The binder covers a mostly helical surface on its target, a nuclear transport factor 2 family protein from Sphingomonadaceae. Aromatic and aliphatic side chains lie there alongside exposed loop backbone and charged residues.

Target sequence: MADHYLELAKGFLRAFDEGSDVFALVTNDVEVMFPKWGIAKGKEGLAQLYRDLAPYLAGICHHPESFNILADGNRVCIAGVSSGRLADGRTWQPDGACMGQFCTWFTFEGALASRIWIYIDPDYADGTRDYYPWSR

The starting design is a 66-residue minibinder: SFRALFIQASFYLIKEMIKKLEPDSPEIREAILALLKVIEETGEDSELFKKYYSFLKDYYDKYFLQ

Structure prediction before any mutation:
Amino acid sequence: MADHYLELAKGFLRAFDEGSDVFALVTNDVEVMFPKWGIAKGKEGLAQLYRDLAPYLAGICHHPESFNILADGNRVCIAGVSSGRLADGRTWQPDGACMGQFCTWFTFEGALASRIWIYIDPDYADGTRDYYPWSR
Amino acid sequence: SFRALFIQASFYLIKEMIKKLEPDSPEIREAILALLKVIEETGEDSELFKKYYSFLKDYYDKYFLQ
Repeated sequence: MADHYLELAKGFLRAFDEGSDVFALVTNDVEVMFPKWGIAKGKEGLAQLYRDLAPYLAGICHHPESFNILADGNRVCIAGVSSGRLADGRTWQPDGACMGQFCTWFTFEGALASRIWIYIDPDYADGTRDYYPWSR
Repeated sequence: SFRALFIQASFYLIKEMIKKLEPDSPEIREAILALLKVIEETGEDSELFKKYYSFLKDYYDKYFLQ
């Protein structure tokens, strides 16, 4: 049972990375939080979020060997690292030196995700480093 | 890839338009034509994209072809 939800959450990230049918993996009333965009409501909201991300992101890979997973019933948190490419060609690597750290919370209703909260720094190009006095 | 997610999102939005608008509305026509072009330009041999393309083409032929 708990292993089932862990596999569903990992399956979602895999589908997202591969560009498989993620709309088949969520409920009709799904809510997805993405930093600076807000909360996408329903599949229509999710579709608008993905269309809005496409000018910025060319691709992403969430690295399963990096996952730290906690589950409580139908809720799963996966933390780890990603790598990817921006639409302008810049890349980030899964080496921990760049903004590729993520934490994603999933809530499932049966086999479908009903809530997905995405906690990332969306500045993958590290373009705002100078705004923060603690940046190294 | 995000191109694939873009195509999926666009297809979903067209299906929502079909539910909400008159079947022959110009908004649906333009959206179908735009997405057919993106799928063609992507060139990916995907069963999912073949399914989308077939649906869009059949709809276009039914409501917009004279």

Its first helix supplies most of the contacts, running from target F16 and L57, past F23 and R51, to K43 and E44. All structures and effects described here come from computation, with no experiment behind them. Each round changes the working design, the best binder so far, and is compared with it.

## Round 1: Positions 5 and 9

Binder L5 rests on target F16, G19, V22 and Y50, and binder A9 on target F23, A47 and R51. What does L5F+A9Y do?

Computed binding goes down, and both changes are dropped. The model cannot place this binder with confidence, so its contacts are unknown. Two new rings may crowd the interface, especially where only a methyl group sat before.

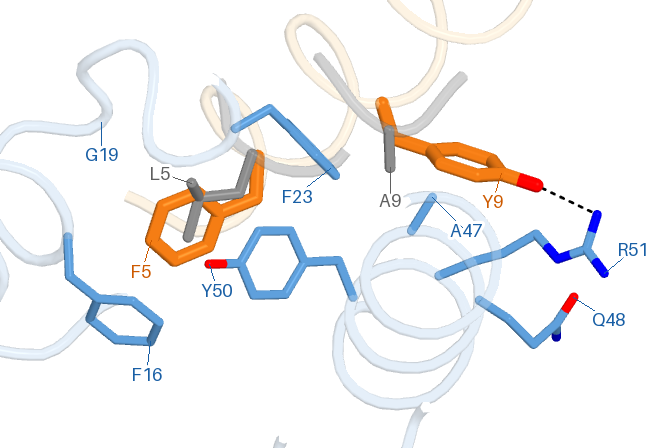
L5F+A9Y near target F16, F23, A47 and Y50, with old side chains in gray, new ones in orange and target residues in blue. Dashes in these pictures mark polar contacts in a single prediction; a bond that most other predictions lack is treated as absent in the text.

## Round 2: Positions 9 and 12

Binder A9 faces target F23, A47 and R51, while binder Y12 lies against target F23, K43 and E44. How does A9H+Y12L fare?

The pair lowers computed binding and is discarded. Again no reliable bound structure emerges. Both rounds enlarge position 9, which suggests limited room there, though the accompanying changes could also be responsible.

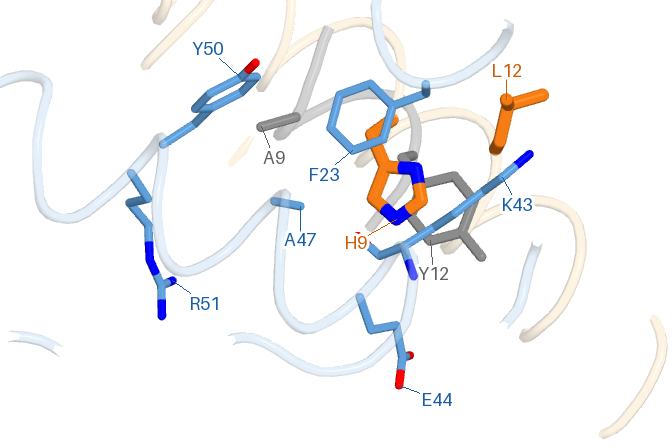
A9H+Y12L beside target F23, K43, E44 and A47.

## Round 3: Position 2

Binder F2 touches target F16, L53, L57, A58, G59 and I60, and its backbone hydrogen-bonds to that of A58. What happens with F2M?

Computed binding goes up, and F2M enters the working design. Methionine keeps the backbone bond and gives up target G59 and I60, but reaches Y50 and A54. Its flexible, nonpolar chain probably follows this hydrophobic pocket better than a rigid ring.

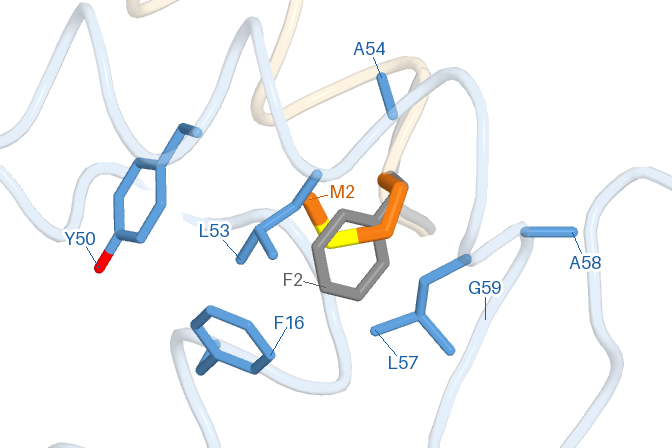
F2M among target F16, Y50, L53, A54 and L57.

## Round 4: Positions 10 and 12

Binder S10 hydrogen-bonds to target R51, and binder Y12 meets target F23, K43 and E44. S10A+Y12F removes a hydroxyl from each, so what follows?

Computed binding falls sharply, and neither change stays. Binder F12 keeps the same neighbors, but A10 has no lasting contact, and binder A9 also loses touch with target R51. A looser hold on that arginine is the likely cause, although Y12F may contribute.

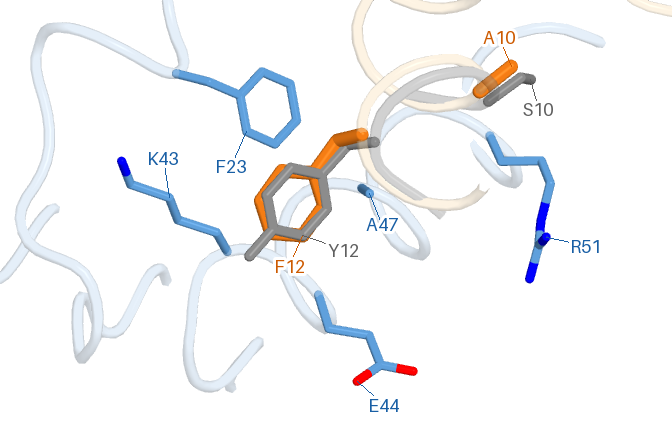
S10A+Y12F with target F23, K43, E44 and R51.

## Round 5: Positions 12 and 42

Binder Y12 still leans on target F23, K43 and E44, whereas T42, in the binder's second helix, makes no stable target contact. What is the effect of Y12V+T42S?

Computed binding rises substantially, and both changes are carried forward. Binder V12 keeps target F23 and K43 and trades E44 for A47, while binder L5 slips away from target Y50. The compact valine may let the helix seat more closely. Since binder S42 stays off the interface, Y12V is the likelier source, though it is not tested alone.

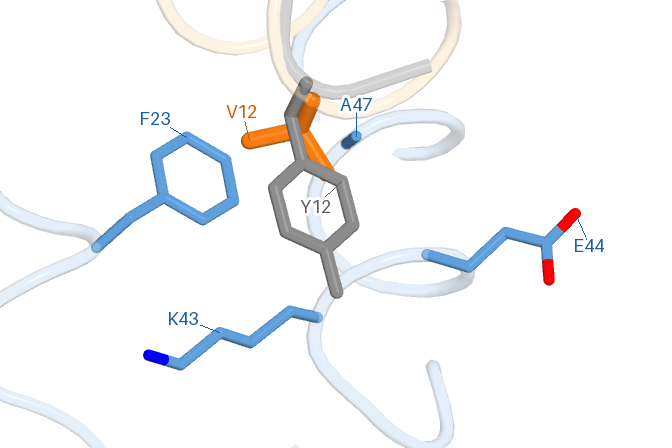
Y12V next to target F23, K43, E44 and A47.

## Round 6: Position 6

Binder F6 lies across target R51 and A54. Does the hydroxyl added by F6Y matter?

Computed binding is essentially unchanged, so F6 remains. Tyrosine touches the same target residues, and its hydroxyl apparently adds nothing useful.

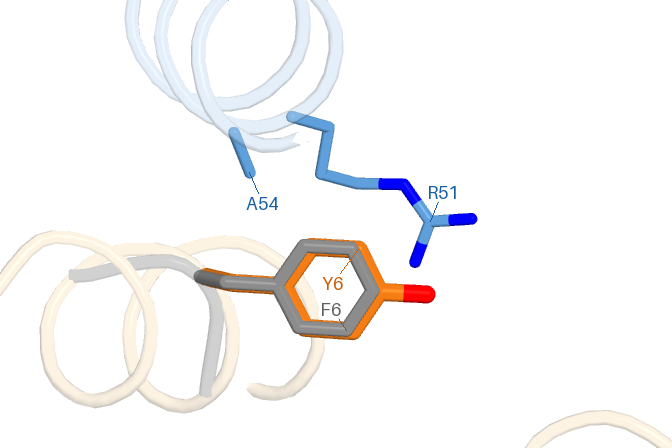
F6Y beside target R51 and A54.

## Round 7: Positions 65 and 66

L65 and Q66 form the binder's tail, and neither is in regular contact with the target. What comes of L65S+Q66N?

Computed binding holds about level, and the pair is not kept. The new residues also stay clear of the target, which probably explains the lack of effect.

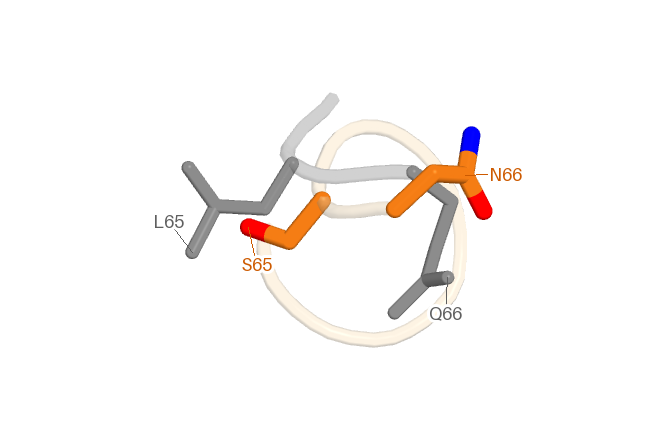
L65S+Q66N, with no target residue close enough to be drawn.

## Round 8: Positions 1 and 6

Binder S1 makes a backbone-to-backbone hydrogen bond with target D17, and binder F6 covers target R51 and A54. Where does S1N+F6Y lead?

There is no real shift in computed binding, and the working design stands. Binder N1 preserves the backbone bond, which needs no particular side-chain atom. This time binder Y6 also hydrogen-bonds to target R51, a reminder that an extra bond in a model need not bring a gain.

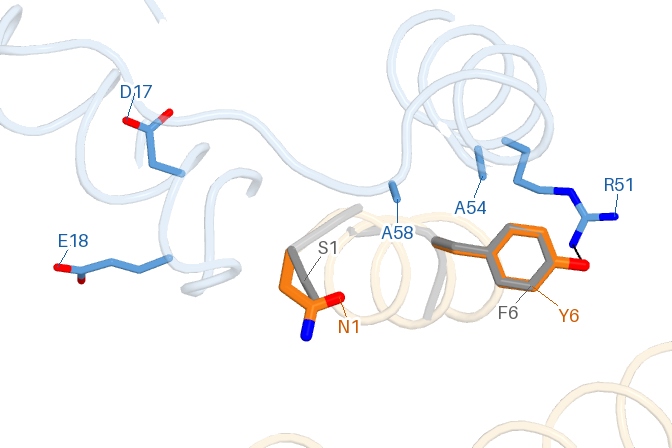
S1N+F6Y near target D17, E18, R51 and A54.

## Round 9: Positions 5 and 48

Binder L5 now touches target F16, G19 and V22, and L48, in the binder's third helix, touches target D21. How does L5I+L48F compare?

Computed binding stays much the same, and neither change is adopted. Binder I5 keeps leucine's contacts and regains target Y50. Binder F48 shifts to target S20, while binder Q8 picks up D21. These rearrangements may be minor, or they may cancel.

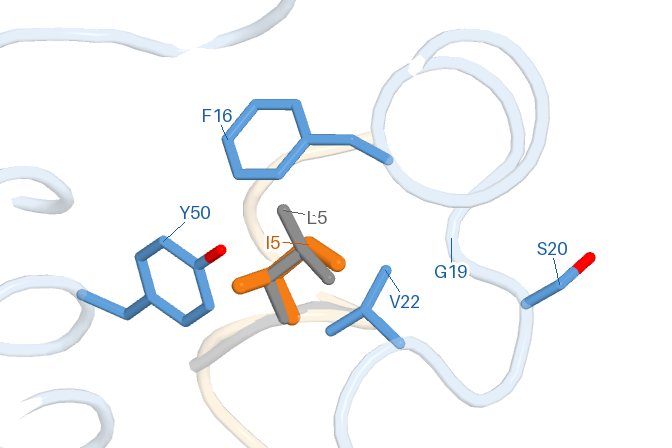
L5I among target F16, G19, V22 and Y50.

## Round 10: Positions 2 and 16

Binder M2 fills the pocket around target F16, Y50 and L53. Binder E16 lies against target E44, which shares its negative charge. What does M2R+E16A bring?

It brings a steep drop in computed binding and is set aside. Binder R2 touches only target L57 and A58, and the backbone bonds to A58 and D17 both disappear. Binder A16 merely grazes target E44. A charge in the hydrophobic pocket probably costs far more than any relief from repulsion returns.

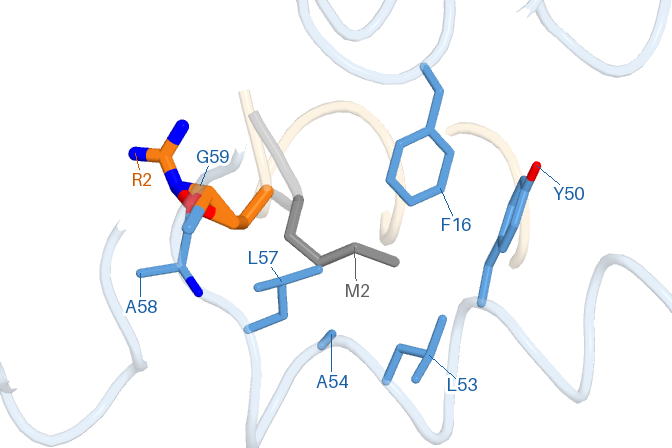
M2R with target F16, Y50, L53, L57 and A58.

## Round 11: Positions 2 and 9

Binder M2 reaches target Y50, L53 and A54 within its pocket, and binder A9 sits against target F23, A47 and R51. What if both become valine, in M2V+A9V?

Computed binding goes far down, so the working design is unaltered. The prediction yields no trustworthy placement. Valine may be too short for position 2 and too wide for position 9, but the effects cannot be separated.

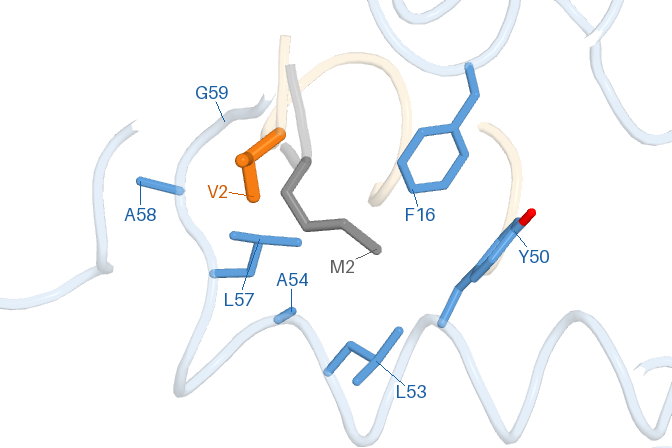
M2V near target F16, Y50, L53 and L57.

## Round 12: Positions 13 and 20

Binder L13 now contacts target E44, A47 and R51, and binder K20 forms a salt bridge with target E44. How does the design respond to L13S+K20S?

The loss in computed binding is large, and both changes are rejected. Binder S13 only brushes target A47 and R51, and binder S20 holds no lasting contact. Serine seems too short to replace either the nonpolar packing or the charge pairing.

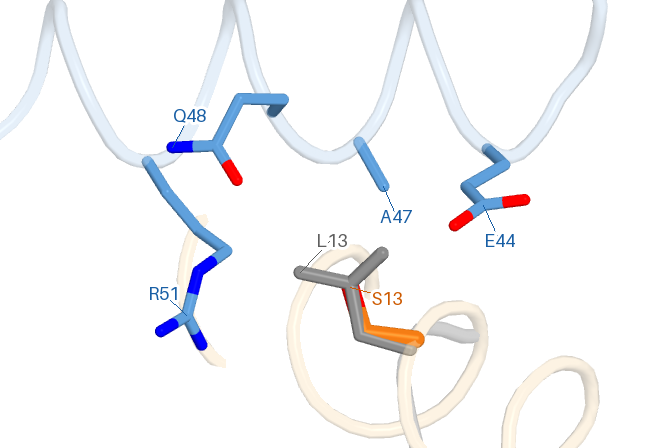
L13S beside target E44, A47, Q48 and R51.

## Round 13: Positions 6 and 13

Binder F6 meets target R51 and A54, while binder L13 spans target E44, A47 and R51. What results from F6M+L13A?

Computed binding declines steeply, and the pair is left behind. Binder M6 retains the ring's partners, but A13 hardly reaches target R51, and binder S10 loses its hydrogen bond to that arginine. Together with round 12, this suggests that position 13 needs leucine's bulk, though neither round isolates it.

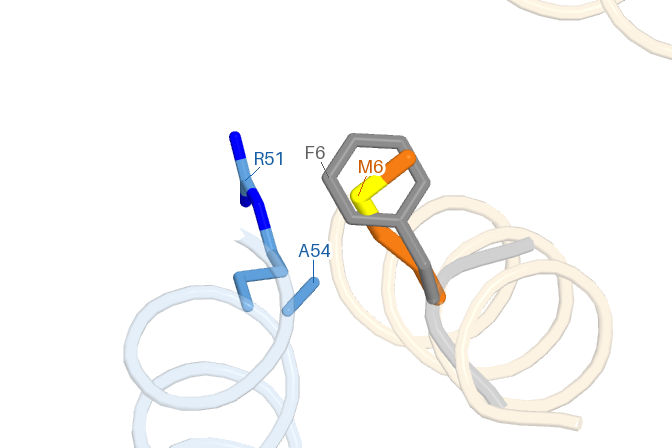
F6M against target R51 and A54.

## Round 14: Positions 5 and 6

Binder L5 contacts target F16, G19 and V22, next to binder F6 on target R51 and A54. What does L5I+F6D do?

Computed binding goes up, and the working design takes both changes. Binder D6 forms a salt bridge with target R51 and still touches A54. Binder I5 adds target Y50, while binder L13 lets go of E44. Charge pairing is a plausible reason, since L5I brought no gain alongside L48F, but the two new residues may work together.

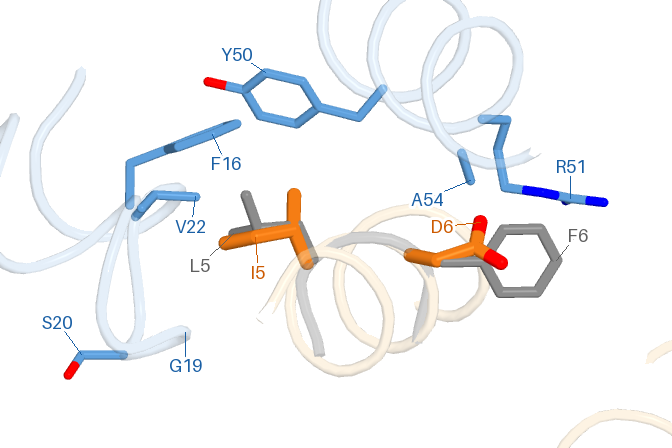
L5I+F6D with target F16, V22, Y50, R51 and A54.

## Round 15: Positions 1 and 8

Binder S1 bonds through its backbone to target D17. Binder Q8 hydrogen-bonds to the backbone of target G19, S20 and V22 and rests on F23. How does S1L+Q8G turn out?

Computed binding is much weaker, and the changes are not retained. Binder L1 loses the backbone bond and only skims target D17, E18, G19 and A58. Binder G8 scarcely meets target F23. Glycine cannot supply glutamine's side-chain bonds and tends to loosen helices, so both effects probably add to the loss at position 1.

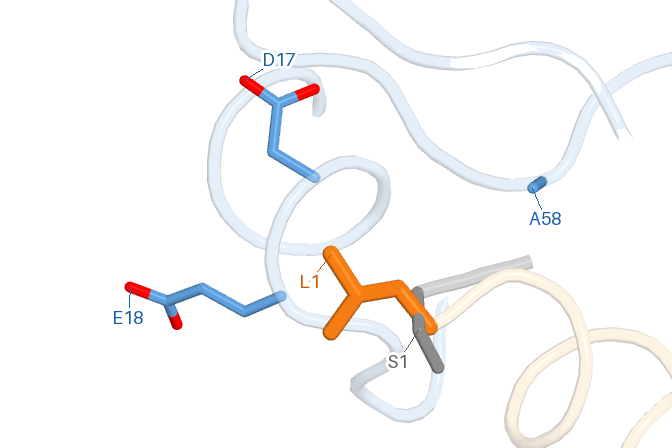
S1L near target D17, E18 and A58.

## Round 16: Positions 6 and 9

Binder D6 pairs with target R51 and touches A54, and binder A9 lies against target F23, A47 and R51. What happens with D6W+A9L?

Computed binding drops a long way, and both changes are discarded. The binder's placement is too uncertain to read contacts from. Tryptophan cannot form the salt bridge, and leucine may overfill position 9, as suspected for the other replacements there.

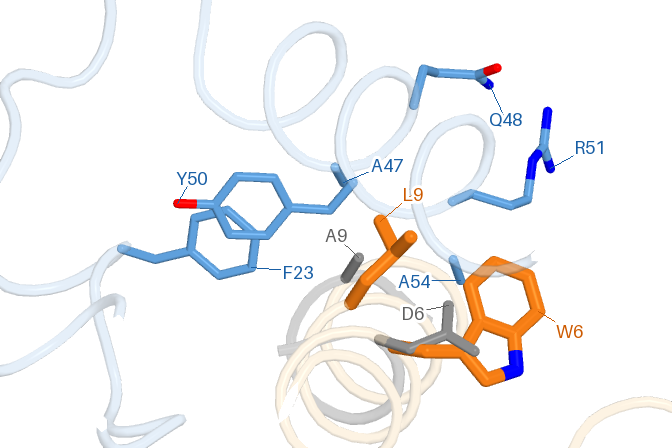
D6W+A9L among target F23, A47, Y50, R51 and A54.

The best design overall comes from round 14 and carries F2M+L5I+D6's parent change F6D+Y12V+T42S, that is, new residues at binder positions 2, 5, 6, 12 and 42. Its computed binding is far above that of the starting design, and its interface is predicted with confidence.

Final sequence: SMRAIDIQASFVLIKEMIKKLEPDSPEIREAILALLKVIEESGEDSELFKKYYSFLKDYYDKYFLQ

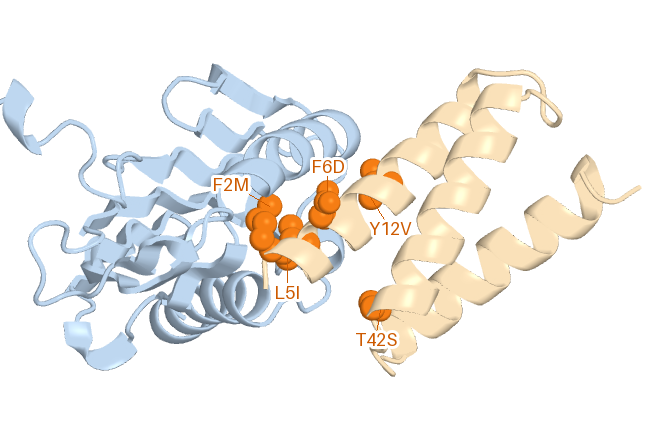
The whole final complex, with the target in pale blue, the binder in pale orange and side chains that differ from the start as orange spheres.

## What this target wants

The predictions favor a binder whose first helix carries the interface. Position 2 suits a long, flexible, nonpolar side chain, with methionine in the pocket of target F16, Y50, L53 and L57. Position 5 accepts leucine or isoleucine. Further along, the favored pattern is a small alanine at 9, a compact valine at 12 and a bulkier leucine at 13, all meeting target A47.

Polar contacts frame this core. Binder D6 and S10 hold target R51, binder Q8 bonds to the target backbone at G19, S20 and V22, and binder K20 pairs with target E44. Binder positions 1 and 2 add backbone bonds to target D17 and A58, while the tail appears to matter little.

The predictions argue against enlarging position 9, putting a charged or short side chain at 2, shrinking 13, or removing the polar groups at 8, 10 and 20. These warnings all come from paired changes, so each is an inference about its position.